Substitutions in an antibody Fv modelled against an Lrp/AsnC family regulator

The surface covered by the binder runs across two helices and the adjoining strands of an Lrp/AsnC family transcriptional regulator from a Desulfobacteraceae bacterium. It combines exposed hydrophobic side chains with many acidic ones. All structures and binding outcomes here are computer predictions, and none has been measured.

Target sequence: MKEPQNLEEIDRKILDIISHYGNLEFMELWDEIGEDDTLKEHIMTKEEALRRFEFLEAQGFVKSVTDDEGITLWALKK

Starting Fv: VH: QVQLQQSGAELVRPGTSVKVSCKASGYTLIYSPDEWIKQRPGQGLEWIGVINIRNGIINYNEKFRVKATLTADKSSSTAYMQLSSLTSDDSAVYFCARLYFFYWGQGTLVTVSA VL: DIVMTQAAPSVPVTPGESVSISCRSSKSVQNSNGKDFLFWFLQRPGQSPQVLIYRASRRDSGVPDRFSGSGSGTAFTLRISRVEAEDVGVYYCMQDLKRPYTFGSGTRLEIK

The predicted pose of the binder on its target:
Amino acid sequence: MKEPQNLEEIDRKILDIISHYGNLEFMELWDEIGEDDTLKEHIMTKEEALRRFEFLEAQGFVKSVTDDEGITLWALKK
Amino acid sequence: QVQLQQSGAELVRPGTSVKVSCKASGYTLIYSPDEWIKQRPGQGLEWIGVINIRNGIINYNEKFRVKATLTADKSSSTAYMQLSSLTSDDSAVYFCARLYFFYWGQGTLVTVSA
Amino acid sequence: DIVMTQAAPSVPVTPGESVSISCRSSKSVQNSNGKDFLFWFLQRPGQSPQVLIYRASRRDSGVPDRFSGSGSGTAFTLRISRVEAEDVGVYYCMQDLKRPYTFGSGTRLEIK
Repeated sequence: MKEPQNLEEIDRKILDIISHYGNLEFMELWDEIGEDDTLKEHIMTKEEALRRFEFLEAQGFVKSVTDDEGITLWALKK
Repeated sequence: QVQLQQSGAELVRPGTSVKVSCKASGYTLIYSPDEWIKQRPGQGLEWIGVINIRNGIINYNEKFRVKATLTADKSSSTAYMQLSSLTSDDSAVYFCARLYFFYWGQGTLVTVSA
Repeated sequence: DIVMTQAAPSVPVTPGESVSISCRSSKSVQNSNGKDFLFWFLQRPGQSPQVLIYRASRRDSGVPDRFSGSGSGTAFTLRISRVEAEDVGVYYCMQDLKRPYTFGSGTRLEIK
């Protein structure tokens, strides 16, 4: 696993995906990762994607929201 | 990978209630709602509902809205399903699943016997 | 509710042969972006269901490439090439486009 500079690039791409859609559930993010030529080479499992998502929330970049059907959606924090 | 550990088999009488638990291990899945699924012996699968562990918001299959009550303990990443007013039709294996349907518990057999 | 139909309750197979299992939905399971919200599961004897295919055609991690999914909209097929003894079990389709999520009745794969 690469240190912060590679995580910043991968993490920026994840944040860009969220920004583009406004909010996503986890499987929608996973679909977008699989369609991005750079991300799919660096995030090969759902477990790694989830770990990165948890990192972004812990750092204050993303937050969860809940839709009318109780589905957790992820959005940029601020 | 995530492991989901369910509580053990239950043998109960009609008219009573039972509570099944489902605990995630390996790491906390605070973003992963907990799905519940019923399988009667030799029969197919029915979706019962889902609870968001993080905030407690629930969506039920209307068929199970009176029968099942979903709750969760966020601090232990444990989901619970209580089945009320048990009848023989409630005899089944009950599964939990997380991250949609990619991780399943081992199942909890509930047997309702007069 | 969207009804999922698996017309064949069982399919006998000789090891090494290929088989196909069909699933139909009463309504389209395709969303506005053209993605088909369709799972295939295998439940081996005494085990929990496990995902084989999601989004109609994507294999889950660790699933052998002899399993493939195809179809769209209302008609779907799971193909199993070169069937092995460990493939014995019940195969379920499920739609996850619209709650309540609904499963097919299952197709049992049996070794002759």

Heavy- and light-chain residues carry the prefixes H: and L:, and target residues carry none. Numbering is sequential along each chain and follows no antibody scheme. In the starting model, which is the first lead, CDR-H1 lies against Leu50, Glu54 and Trp74, and CDR-H2 meets the strand residues Ser64, Thr66 and Thr72. CDR-H3 covers Phe26, Met27 and Lys46, while basic light-chain residues gather around Asp31.

Round 1 tests H:Y100E/H:F102Y, which probably binds far more loosely than the current lead. Previously H:Tyr100 hydrogen-bonds to Glu25, both rings touch Met27, and H:Phe102 also meets Lys46. The variant cannot be placed reliably, so its contacts are unknown, although a carboxylate near Glu25 could be repelled.

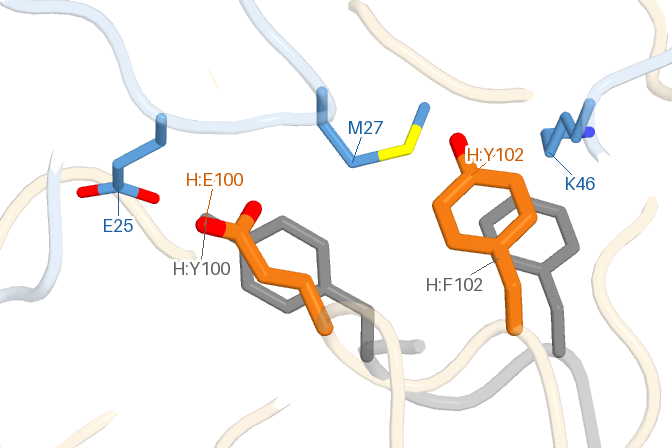
H:Y100E/H:F102Y beside Glu25, Met27 and Lys46, with old side chains gray, new ones orange and target residues blue. Dashes in these pictures mark polar contacts in a single prediction; a bond that most other predictions lack is treated as absent in the text.

In round 2, H:N55S/L:N33R is predicted to perform better than the current lead. H:Ser55 rests against Thr66, replacing the asparagine's hydrogen bond, and L:Arg33 forms a salt bridge with Glu28 from a position that had no lasting contact. Added positive charge plausibly suits this acidic helix, though the two mutations cannot be separated. Both are carried forward.

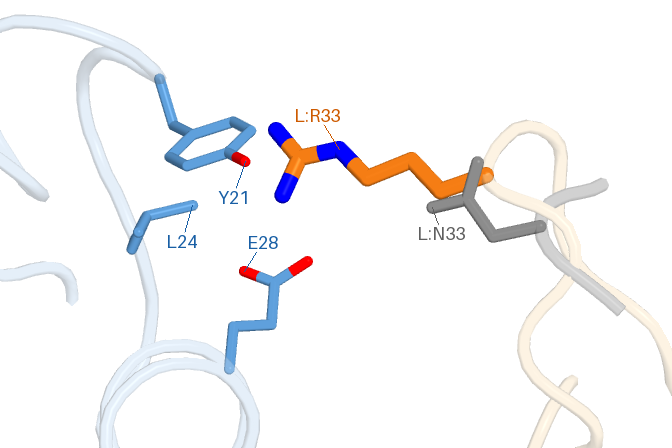
L:N33R with Tyr21, Leu24 and Glu28.

The modelled interaction of H:F102V/L:D60P, in round 3, loses much of its strength. The mutations remove the ring lying against Met27 and Lys46 and the aspartate that pairs with Lys46. No dependable complex emerges, but disturbing two partners of the same lysine is a possible cause.

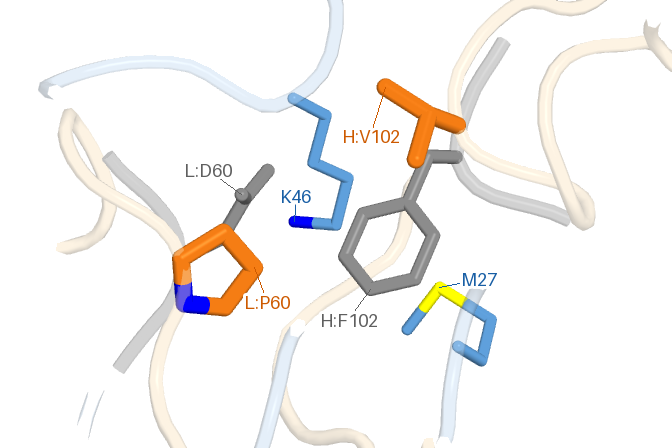
H:F102V/L:D60P with Met27 and Lys46.

Round 4 introduces H:F102W/H:Y103F, and the expected result is severe impairment. Position H:102 becomes bulkier beside Met27 and Lys46, while H:103 loses the hydroxyl that bonds to Glu47. The placement is again too uncertain to show which change matters.

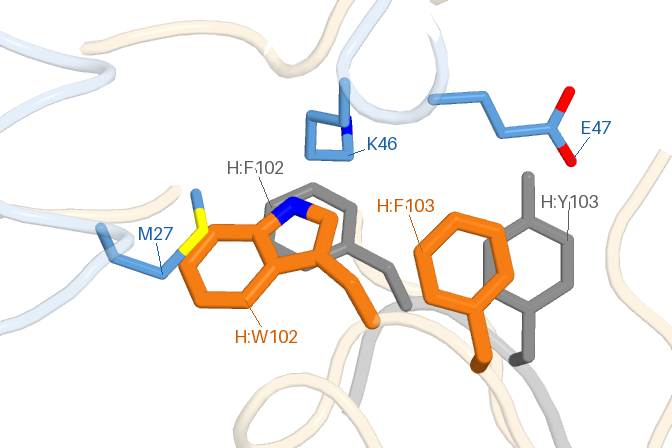
H:F102W/H:Y103F with Met27, Lys46 and Glu47.

H:Y100W/L:R58A, in round 5, is probably indistinguishable in binding from the current lead and is not kept. The tryptophan touches Phe26 and Met27 as the tyrosine does, whereas L:Ala58 gives up salt bridges to Asp31 and Glu35. Either those bridges contribute little, or new contacts from H:Tyr31 to Glu57, Ser64 and Trp74 offset them.

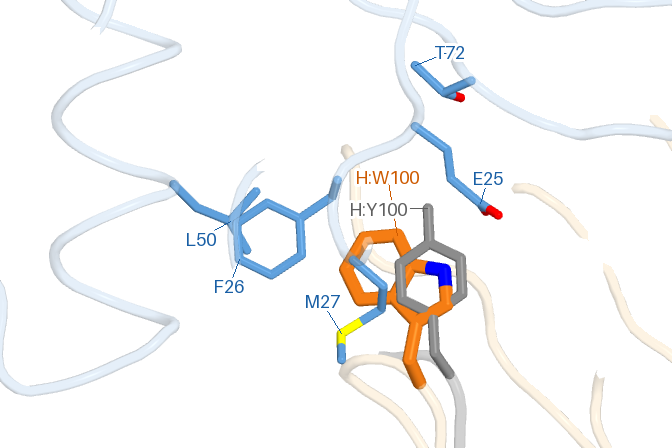
H:Y100W with Glu25, Phe26, Met27, Leu50 and Thr72.

In round 6, H:F102M/L:R33Y is predicted to perform worse than the current lead. Methionine still reaches Met27 and Lys46, but L:Tyr33 loses the Glu28 salt bridge and finds no replacement. The missing charge may contribute, as may exchanging a rigid ring for a flexible chain.

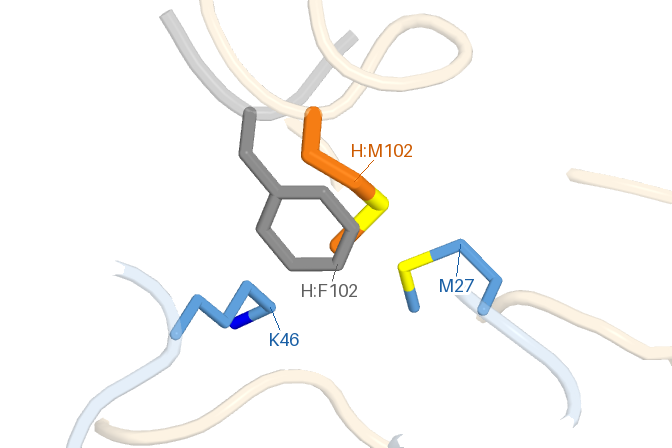
H:F102M with Met27 and Lys46.

The interaction computed for H:Y100L/L:K35L, in round 7, weakens. H:Leu100 keeps Met27 but no longer reaches Phe26, and L:Leu35 cannot reproduce the lysine's salt bridges to Glu32 and Glu35. Placing a hydrocarbon side chain where two carboxylates had a partner is a plausible cost.

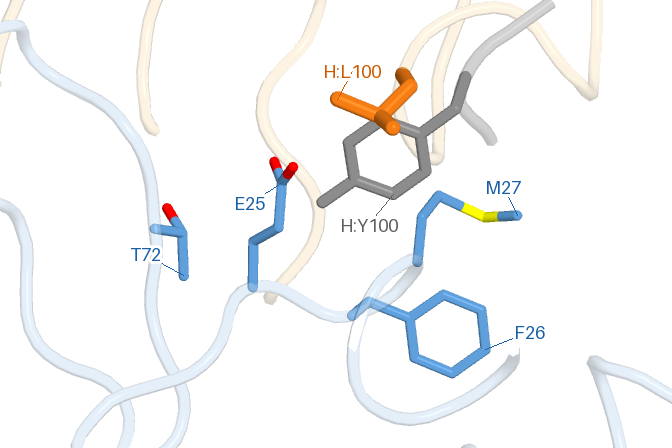
H:Y100L with Glu25, Phe26, Met27 and Thr72.

Round 8 brings L:Y54F/L:R55N, with impaired binding as the predicted consequence. The framework residue L:Phe54 stays against Met27 and Trp30 but has no hydroxyl to bond with Trp30. L:Asn55 trades the Asp31 salt bridge for a hydrogen bond to the Met27 backbone. New contacts from L:Arg33 and L:Lys35 apparently fail to compensate.

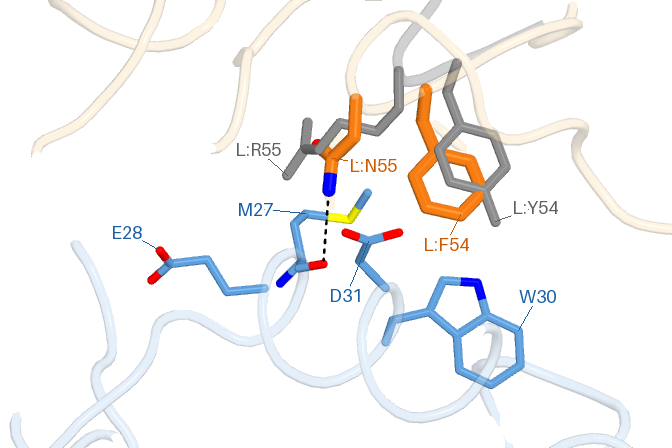
L:Y54F/L:R55N with Met27, Glu28, Trp30 and Asp31.

H:Y27K/H:N52K, in round 9, is probably much looser than the current lead. H:Lys27 loses the tyrosine's contact with Arg51, a residue of like charge. H:Lys52 merely leans on Thr72, whereas the asparagine hydrogen-bonds to both Thr72 and the Gly70 backbone. Nearby bonds to Ser64 and Glu69 also disappear, suggesting a poorer fit along the strands.

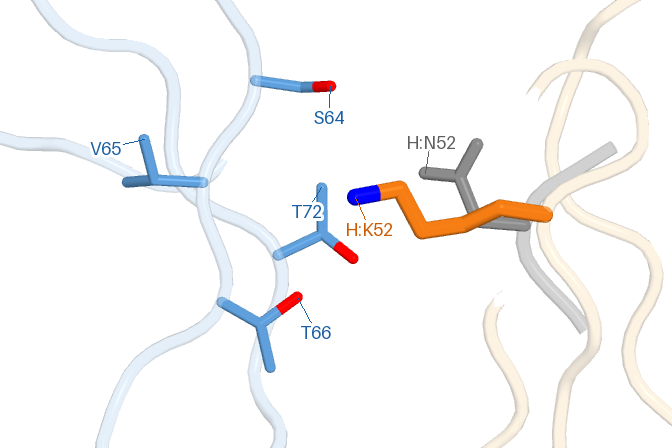
H:N52K with Ser64, Val65, Thr66 and Thr72, the old binder superimposed on the new pose.

In round 10, H:P33K/H:I57K is expected to bind less well than the current lead. H:Lys33 only grazes Ile71 and Thr72, where proline made no lasting contact, and H:Lys57 retains the isoleucine's contact with Thr66 but loses Gly70. Neither lysine forms a salt bridge, so the target's overall acidity seems insufficient to reward positive charge everywhere.

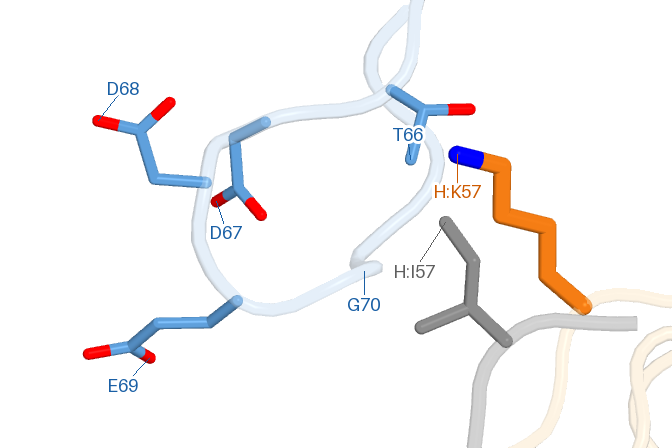
H:I57K with Thr66, Asp67, Asp68, Glu69 and Gly70.

The modelled interaction of H:S32P/H:P33Q, in round 11, gains strength. Neither original residue engages the target consistently. Now H:Pro32 sits against Thr72, and H:Gln33 hydrogen-bonds to that residue, including its backbone. H:Thr28 also gains a bond to Glu54 and H:Ile30 reaches Leu50 and Glu57, although H:Asn52 loses its bonds to Gly70 and Thr72. Moving the proline may reseat CDR-H1 as a whole. Both mutations join the lead.

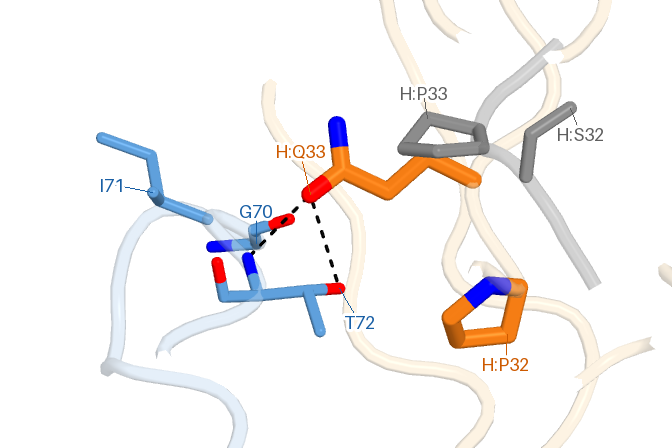
H:S32P/H:P33Q with Gly70, Ile71 and Thr72.

Round 12 applies H:Y31G/H:N52Y, for which a large loss of binding is predicted. Glycine removes a ring that spans Phe26, Thr72 and Trp74, leaving only a faint contact with Leu50. H:Tyr52 lies against Thr72 in place of the asparagine's hydrogen bond to Thr66. The binder shifts and H:Thr28 and H:Ile30 release Leu50, consistent with a cavity at one site, crowding at the other, or both.

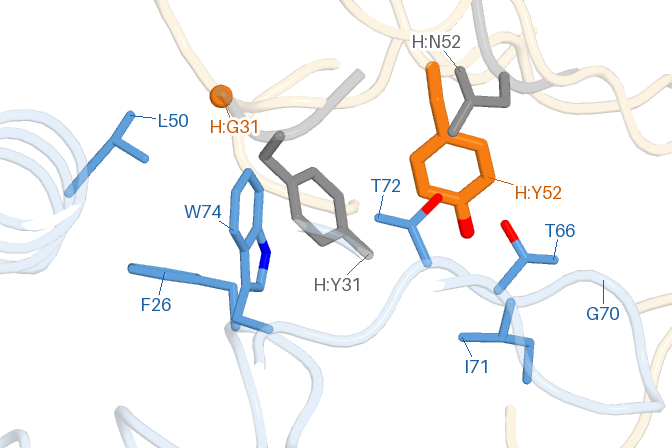
H:Y31G/H:N52Y with Phe26, Leu50, Thr66, Gly70, Ile71, Thr72 and Trp74.

H:G56D/H:Y100H, in round 13, is probably tighter than the current lead. Position H:56 stays clear of the target, and histidine gives up the tyrosine's contact with Met27. Elsewhere, H:Tyr31 bonds to Glu25 and H:Asn52 regains Gly70, while contacts from H:Tyr31 to Trp74 and H:Gln33 to Thr72 are lost. The mutated residues' own contacts do not explain the gain. Both mutations are retained.

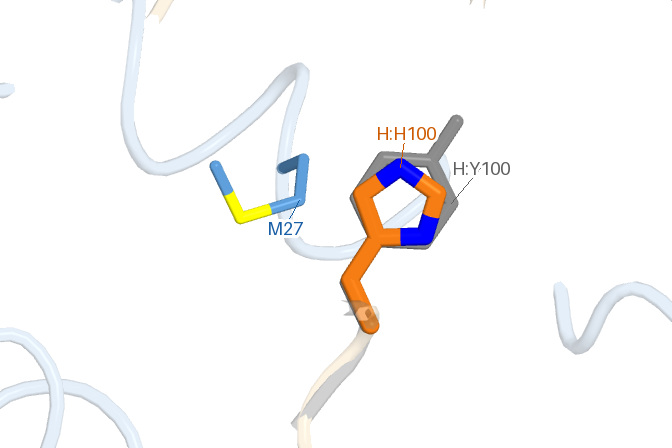
H:Y100H with Met27.

In round 14, H:Q33E/H:R54K performs on a par with the current lead in the prediction and is not adopted. H:Glu33 hydrogen-bonds to Thr72, which the glutamine now only brushes, while H:Lys54 loses the arginine's salt bridge to Glu57. The gain and the loss may cancel.

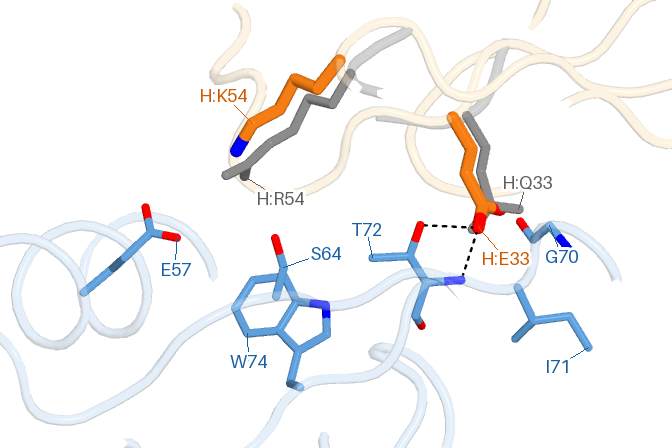
H:Q33E/H:R54K with Glu57, Ser64, Gly70, Ile71, Thr72 and Trp74.

The interaction predicted for H:F102L/L:K35Y, in round 15, loses strength. Leucine holds Lys46 but not Met27, and L:Tyr35 forfeits the lysine's contact with Asp31 and salt bridge to Glu35. Every replacement at either position has accompanied a predicted loss, though always alongside a second mutation.

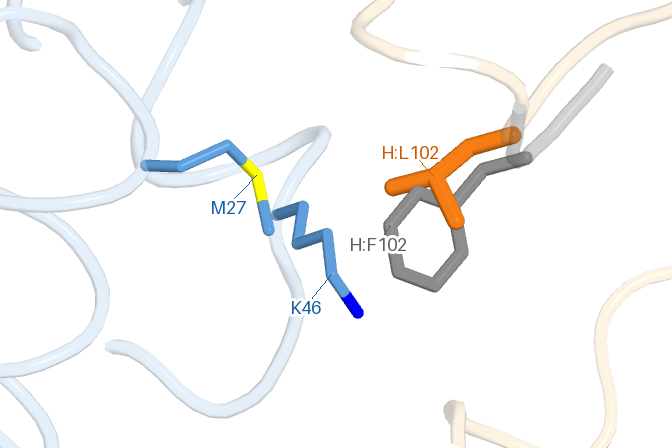
H:F102L with Met27 and Lys46.

Round 16 restores two starting residues through H:P32S/L:R33N, with no net effect expected on binding, so the lead stands. H:Ser32 replaces proline's contact with Thr72 by a backbone hydrogen bond, and L:Asn33 loses a salt bridge, here to Glu32. New bonds from the H:Ile30 backbone to Ser64 and Trp74 may compensate. Neither the proline nor the arginine appears indispensable in this setting.

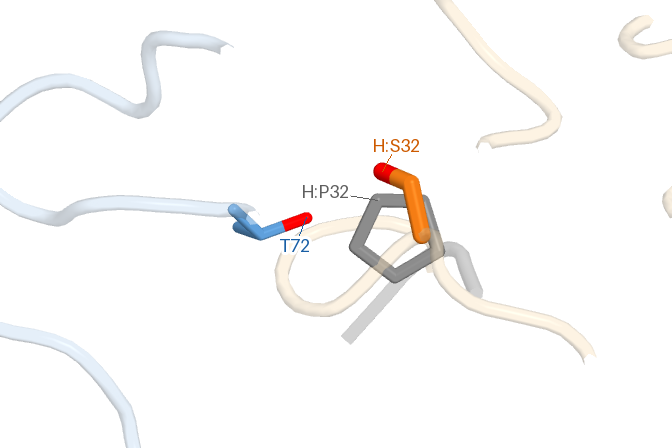
H:P32S with Thr72.

H:P32I/H:N59L, in round 17, probably binds far more weakly than the current lead. Isoleucine scarcely reaches Thr72, and H:Leu59 loses the asparagine's marginal contact with Glu69. H:Thr28 also parts from Leu50 and H:Tyr31 from Glu25, but the same occurs in round 16 without penalty. A branched side chain may distort CDR-H1, yet the contacts do not account for so large a decline.

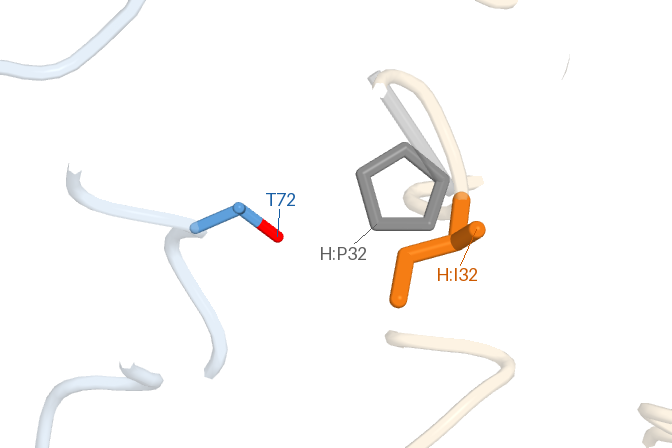
H:P32I with Thr72.

The best design is the lead from round 13, which carries H:S32P/H:P33Q/H:N55S/H:G56D/H:Y100H/L:N33R. It is predicted to bind far better than the starting Fv, with moderate confidence in the modelled interface.

Final Fv: VH: QVQLQQSGAELVRPGTSVKVSCKASGYTLIYPQDEWIKQRPGQGLEWIGVINIRSDIINYNEKFRVKATLTADKSSSTAYMQLSSLTSDDSAVYFCARLHFFYWGQGTLVTVSA VL: DIVMTQAAPSVPVTPGESVSISCRSSKSVQNSRGKDFLFWFLQRPGQSPQVLIYRASRRDSGVPDRFSGSGSGTAFTLRISRVEAEDVGVYYCMQDLKRPYTFGSGTRLEIK

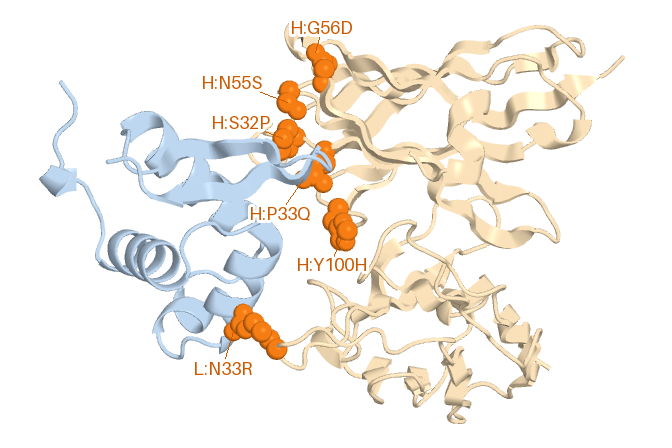
The final complex, with the target pale blue, the binder pale orange and side chains that differ from the start as orange spheres.

Because mutations were tested in pairs, preferences at single positions remain inferences. Over the hydrophobic surface, the predictions favor H:Ile30 against Leu50, Phe53 and Trp74, H:Tyr31 and H:Leu99 against Phe26, and phenylalanine at H:102 between Met27 and Lys46. They also favor keeping tyrosines at H:103 and L:54, whose hydroxyls can bond to Glu47 and Trp30. Along the strands, compact residues fit best, namely asparagine at H:52, serine at H:55 and proline or serine at H:32, with glutamine or glutamate at H:33.

Charge is favored where it has a specific partner, as with L:Lys35 and L:Arg55 at Glu35 and Asp31, and L:Asp60 at Lys46. The bridges from L:Arg33, L:Arg58 and H:Arg54 appear more negotiable, and H:100 accepts histidine, tyrosine or tryptophan. The predictions argue against replacing H:Phe102, removing the H:Tyr31 ring, enlarging H:Asn52, neutralizing L:Lys35, or adding lysines that find no acidic partner.